How does a small protein grip a surface that offers mostly helices, with small nonpolar side chains scattered among charged ones? That is the problem at this site on EthD, an ethyl tert-butyl ether degradation protein from Hyphomicrobiales. A binder has to cover the greasy patches without leaving buried polar groups short of partners.

The target sequence: MIKSIALLTRKDGMTREEFLRHWVDDHAPMALSVPGLRRYVLSLIVDEPSRADIPDQQVQADGIAELWYDDKASMQQALESPEMKALRAHGAIFIGRIKMFITEEKVIIAGGQAA

The starting design, a 94-residue minibinder: GEEFDEEEFDEELYEGLSEEELKEYLSEEFTDKVIDRIVDRSINLFPDPEEFLEKRTRILFKALFKIFKELDEDEKKIIVERFKERAKKKYEER

In silico complex, binder last:
Amino acid sequence: MIKSIALLTRKDGMTREEFLRHWVDDHAPMALSVPGLRRYVLSLIVDEPSRADIPDQQVQADGIAELWYDDKASMQQALESPEMKALRAHGAIFIGRIKMFITEEKVIIAGGQAA
Amino acid sequence: GEEFDEEEFDEELYEGLSEEELKEYLSEEFTDKVIDRIVDRSINLFPDPEEFLEKRTRILFKALFKIFKELDEDEKKIIVERFKERAKKKYEER
């Protein structure tokens, strides 16, 4: 299982409300068309707490997108698909900066139960 | 909701597709796969079939048609009817 994480920053001059309309209402549902995409989650940032013992890292993000694929080959096939090209073209309307990480999950607590 | 606002997309990026890529995108097999993915992945979020069709027909257009400009209105209607029929079958299976 491969997980892509994208940190998104809105275009200069765009309000956060305008960014969220483009991203949540219009952009994210287009991912339904993308082949090989197993799971797609938008992580809406609701707070940015600090720790007194560790300096903050300089990161500006208005949203975080998380995408899961079976493996790296499935991800590459998805990235080359016309459906992903449509998604990226739409994203370019409202995304000013993006940072992407390709990750493998190490599951420590399986989920599905409240702690 | 079947209408699509073309000003929301970067049409220049899409119009850079080769003639072969456009033919593949407009194929019945390709469009059926896109239809099936949209239905199978999202129909359970909508107990009301009318709400599903309203919201997801818009997504179908964004995924397939508003940027490519190769289909006339009659051709677009045929694909929308296939989408509705696929959704109808899925609701009947529930």

All structures and binding outcomes here are computed, not measured. Each round makes replacements in the binder, starting from the best design so far, and is compared with that design.

Do F9R and R56I compromise recognition of the target? Yes, predicted recognition is compromised, and neither is kept. Beforehand, the binder's loop residue Phe9 lies against target Met30 and His90, and its Arg56, in the third helix, meets target Leu32. The variant cannot be placed reliably, so its contacts are unknown. A charge may suit the Met30 patch poorly, but either replacement could be responsible.

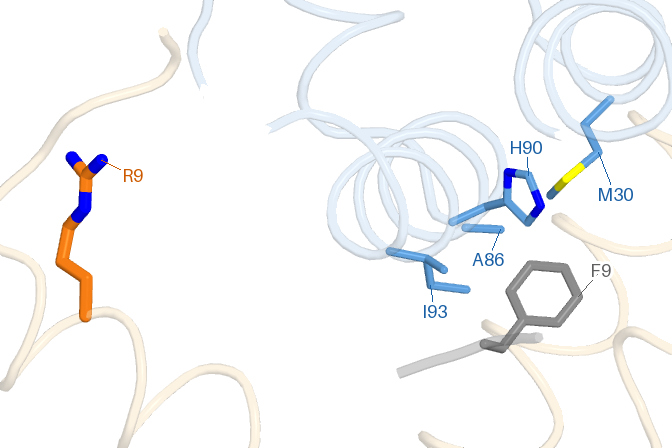
F9R laid onto the earlier pose, with the old side chain gray, the new one orange, and target Met30, Ala86, His90 and Ile93 blue. The close-ups each come from a single predicted structure, whose polar contacts are dashed; the text goes by what most predictions agree on, which may be fewer bonds.

Do F9W and I59F impair binding to the target? Yes, predicted binding is severely impaired, and the pair is dropped. Both enlarge binder side chains already in contact: Phe9 with target Met30 and His90, and third-helix Ile59 with target Pro29. No dependable arrangement emerges, so crowding is only a guess.

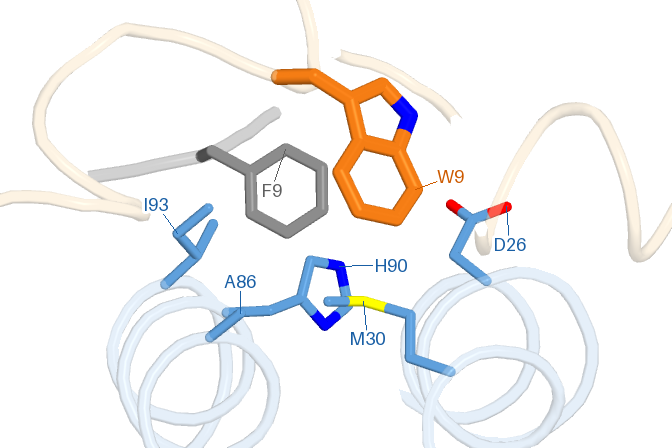
F9W beside target Asp26, Met30 and His90.

May I ask whether L13I with K66F is bad news for binding? No, the prediction is good news, and both are carried forward. In the binder's third helix, Lys66 has no lasting target contact, whereas Phe66 covers target Ala86, Ala89, His90 and Ile93. In the binder's loop, Ile13 gives up the contact Leu13 makes with target Ala89. The ring on a largely nonpolar patch is the likelier benefit, though it is not tested alone.

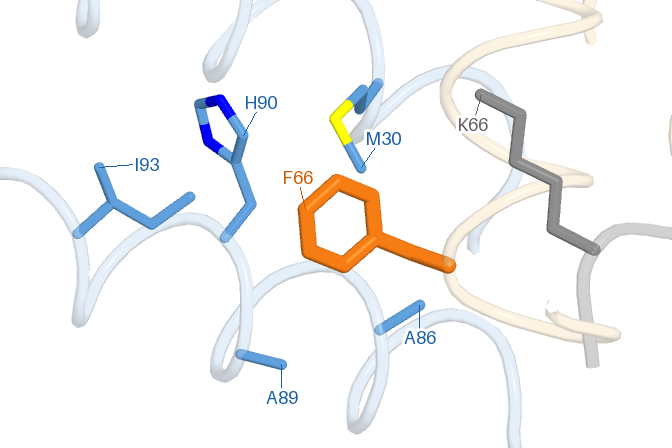
K66F, with the old binder laid onto the new pose, near target Ala86, Ala89, His90 and Ile93.

Up, down, or flat: binding after R41K and A63E? Far down in the prediction, so neither stays. From the binder's second helix, Arg41 hydrogen-bonds to the backbone of target Leu32, Val34 and Leu37; lysine keeps only the Leu32 bond. Binder Glu63 gains a hydrogen bond to target Ser33, which alanine only grazes, while binder Ile38 loses target Leu32. Lysine probably cannot reproduce arginine's spread of donors, and partly burying glutamate may add a cost.

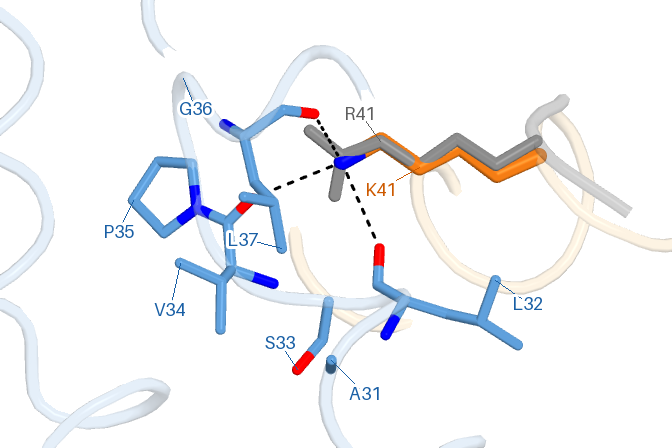
R41K beside target Leu32, Val34 and Leu37.

Is S42T something I'd regret ordering? Probably; predicted binding gets worse, and serine stays. At this spot in the binder's second helix, both side chains rest on target Leu32, so the contacts do not explain the loss. Threonine's branched side chain may sit less comfortably in the helix.

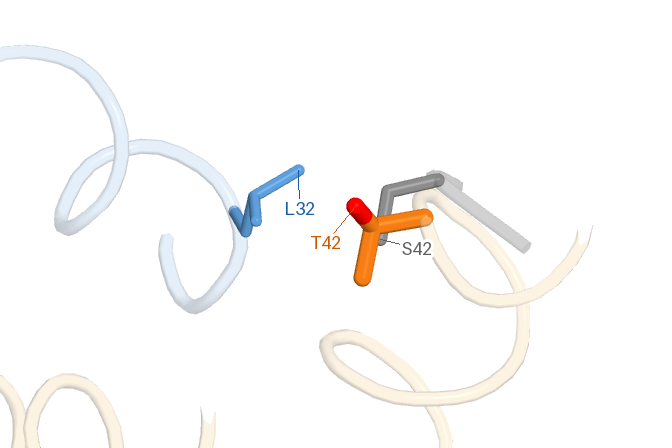
S42T next to target Leu32.

Is recognition compromised by R37K and I59F? Yes, heavily in the model, and both are discarded. The binder's second-helix Arg37 hydrogen-bonds to the backbone of target Ser33, lies against Pro35 and forms a salt bridge with Glu83. Binder Ile59 touches target Pro29 and Met30. The variant has no trustworthy placement, as in the earlier round containing I59F, but the blame cannot be divided.

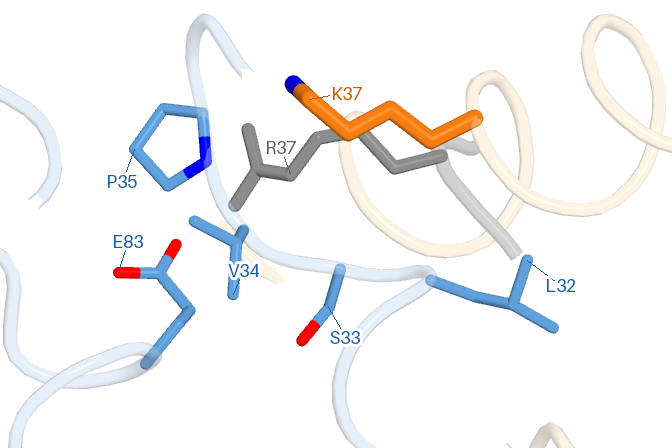
R37K among target Ser33, Pro35 and Glu83.

Do R37A and I38Y impair binding? Yes, computed binding is impaired, and the best design so far stands. Binder Ala37 still touches target Ser33 but lacks arginine's hydrogen bond and salt bridge. Next door, binder Tyr38 reaches target Ser33 as well as Leu32, which isoleucine already contacts. The added packing may be too little to repay the lost polar bonds.

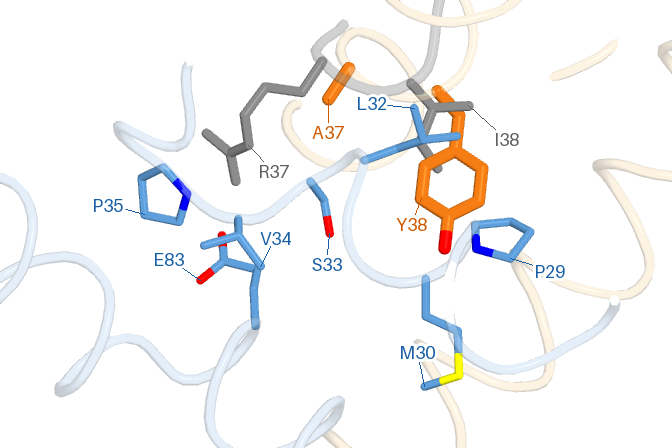
R37A and I38Y near target Leu32, Ser33, Pro35 and Glu83.

Would F30Y with F65Y be bad news for binding? No, it is predicted to be good news, and both join the best design so far. In the binder's second helix, Tyr30 keeps the ring against target Pro82 and Glu83 and adds a hydrogen bond to Glu83. Binder Tyr65 just brushes target Ala86, where phenylalanine has no stable contact. Elsewhere, binder Asp10 gains a backbone hydrogen bond with target Ala89, while binder Phe66 leaves target His90 and Ile93. The new polar bonds plausibly help, though neither replacement is isolated.

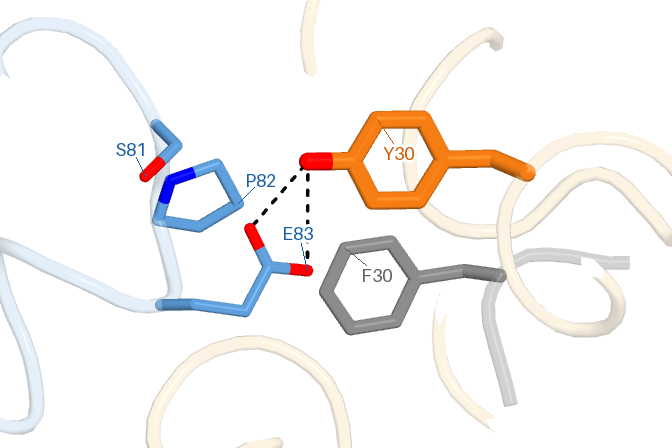
F30Y beside target Ser81, Pro82 and Glu83.

After D10L and V34A, is binding up, down, or flat? Sharply down as modelled, and the pair is rejected. The binder's loop residue Asp10 bonds to target Ala89 and touches Ala92; Leu10 does neither. Shortening binder Val34 leaves only a glancing contact with target Glu83. Because the lost bond joins backbone to backbone, leucine may act by changing the loop's shape.

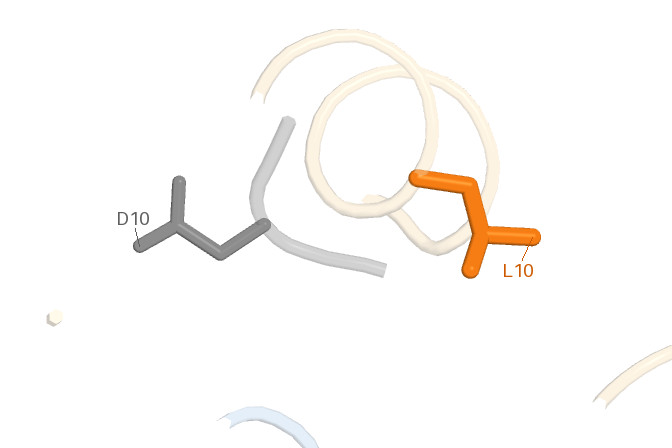
D10L, with the old binder laid onto the new pose and no target residue near enough to draw.

Would I regret ordering R37P with R58N? Probably; expected binding gets much worse, so both arginines stay. Binder Pro37 merely skims target Leu32, losing the bonds to target Ser33 and Glu83, and third-helix Asn58 loses arginine's faint contact with target Asp26. The binder also shifts, and its Asp10 lets go. Proline lacks a backbone hydrogen-bond donor and may distort the second helix.

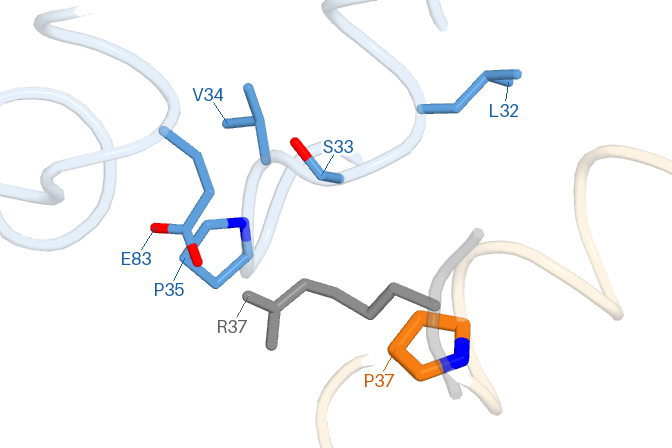
R37P near target Leu32, Ser33 and Glu83.

Do R41I and F66I compromise recognition? Yes, predicted recognition suffers greatly, and neither is retained. Isoleucine's side chain cannot make the bonds from binder Arg41 to the target backbone, and it offers less surface than binder Phe66, now lying over target Lys85, Ala86 and Ala89. Either loss could matter, but the complex is too uncertain to show new contacts.

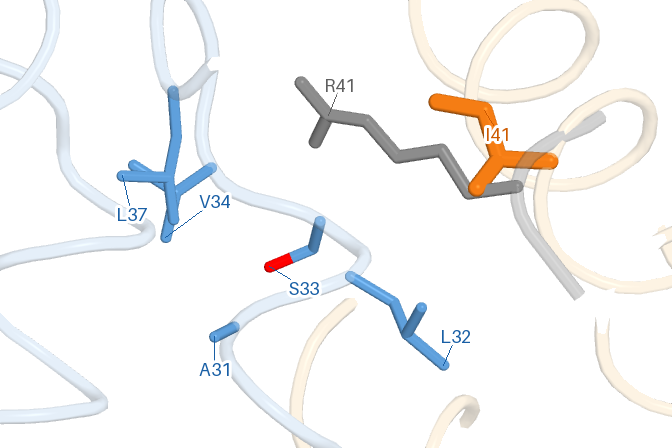
R41I laid onto the earlier pose, beside target Leu32, Val34 and Leu37.

Does I35F impair binding to the target? No, it improves predicted binding and is carried forward. Neither side chain at this second-helix position holds a contact with the target. Elsewhere, binder Ile13 trades target Arg88 and Ala89 for Lys85, and binder Val34 eases off target Glu83. These changes offer no clear explanation; the ring may alter the binder's internal packing.

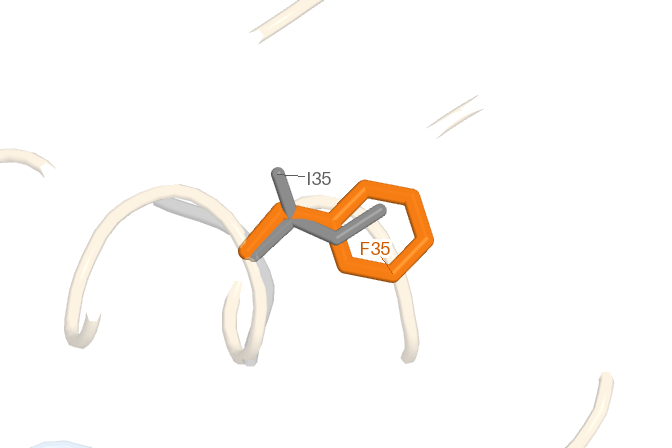
I35F, with no target residue close enough to be drawn.

If you don't mind my asking, is V34T bad news for binding? Neither good nor bad in the prediction, so valine remains. In the binder's second helix, Val34 only grazes target Ser33 and Glu83, and Thr34 only Ser33. The binder shifts, its Glu7 losing a hydrogen bond to target His90 as its Ile13 and Tyr14 gain packing. These changes may cancel out.

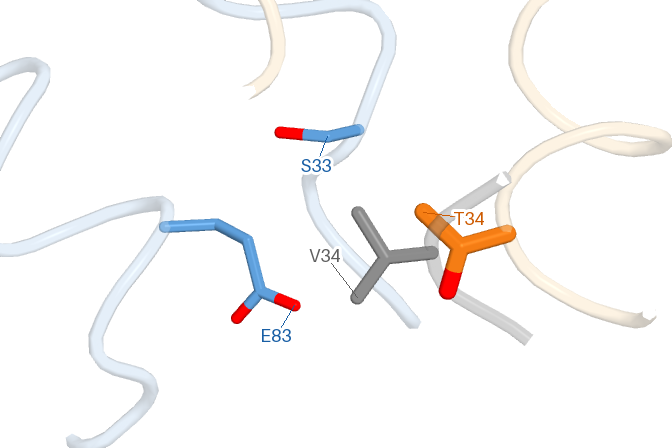
V34T near target Ser33 and Glu83.

Up, down, or flat: binding after S42T and E70Q? Down, by prediction, and both are left behind. Binder Thr42 meets target Leu32 as serine does, and third-helix position 70 has no regular target contact before or after. The binder moves, losing the bond from its Asp10 to target Ala89 and the packing of its Tyr30 on target Pro82. The earlier S42T round makes threonine the likelier cause.

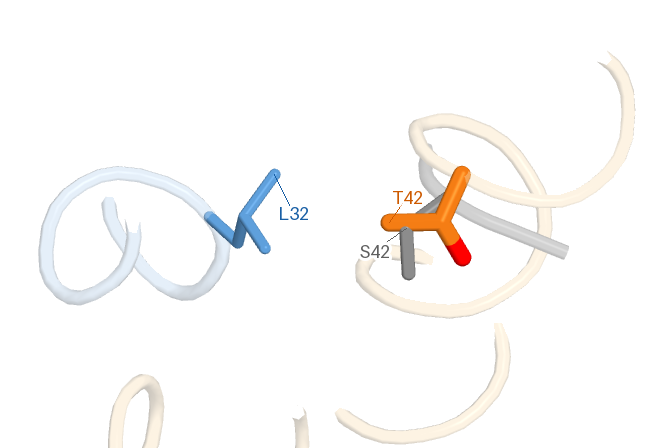
S42T shown with target Leu32.

Is S42T alone, on the present design, an order I'd regret? Probably; modelled binding gets worse, and Ser42 is kept. The contact with target Leu32 persists, but binder Glu7 loses contacts with target Asp26 and His90, while binder Ile13 and Tyr14 gain others. The loss thus needs no help from E70Q, suggesting that this position tolerates an extra methyl group poorly.

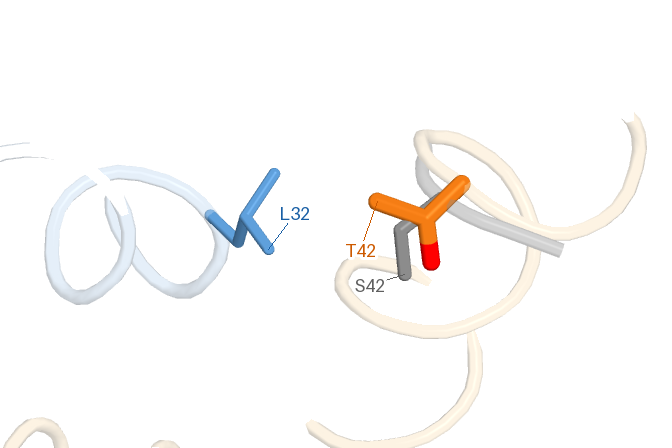
S42T alongside target Leu32.

Does R37H compromise recognition of the target? Yes, predicted recognition is compromised, and arginine stays. Binder Arg37 bonds to the backbone of target Ser33 and lies along Ser33, Val34 and Pro35, whereas histidine scarcely reaches target Leu32. The salt bridge to target Glu83 is already absent, so arginine's value here seems to lie in its reach and its bond to the backbone.

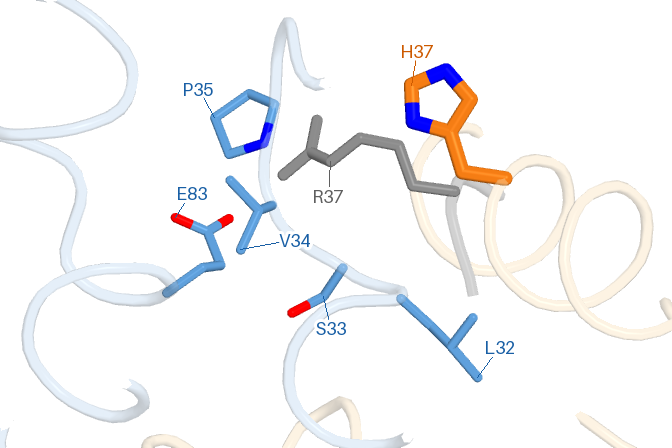
R37H among target Leu32, Ser33, Val34 and Pro35.

Which design comes out best overall? The one carrying L13I, F30Y, I35F, F65Y and K66F. It is predicted to bind far better than the start, with a confidently modelled interface.

Its sequence: GEEFDEEEFDEEIYEGLSEEELKEYLSEEYTDKVFDRIVDRSINLFPDPEEFLEKRTRILFKALYFIFKELDEDEKKIIVERFKERAKKKYEER

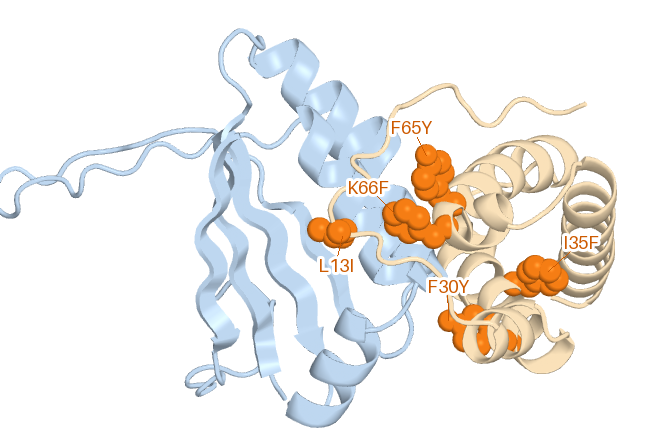
The whole final complex, with the target pale blue, the binder pale orange and the side chains that differ from the start as orange spheres.

What does this target want from a binder? The predictions favor long hydrogen-bond donors facing the target backbone from Leu32 to Leu37, supplied by binder Arg37 and Arg41, although only Arg37 is tested alone. They favor designs with aromatic rings against the target's Pro82 to Ala89 stretch: binder Phe66 over the alanines, and binder Tyr30 bonding to target Glu83. Within the binder, they also prefer a small serine at 42 and phenylalanine over isoleucine at 35, away from direct contact, while 34 tolerates threonine.

The predictions disfavor binder Thr42 and His37. On the weaker evidence of paired replacements, they also argue against other substitutes for Arg37, shortening Arg41, enlarging Ile59, or disturbing the binder's loop, where Phe9 covers target Met30 and His90 and Asp10 holds the backbone of target Ala89.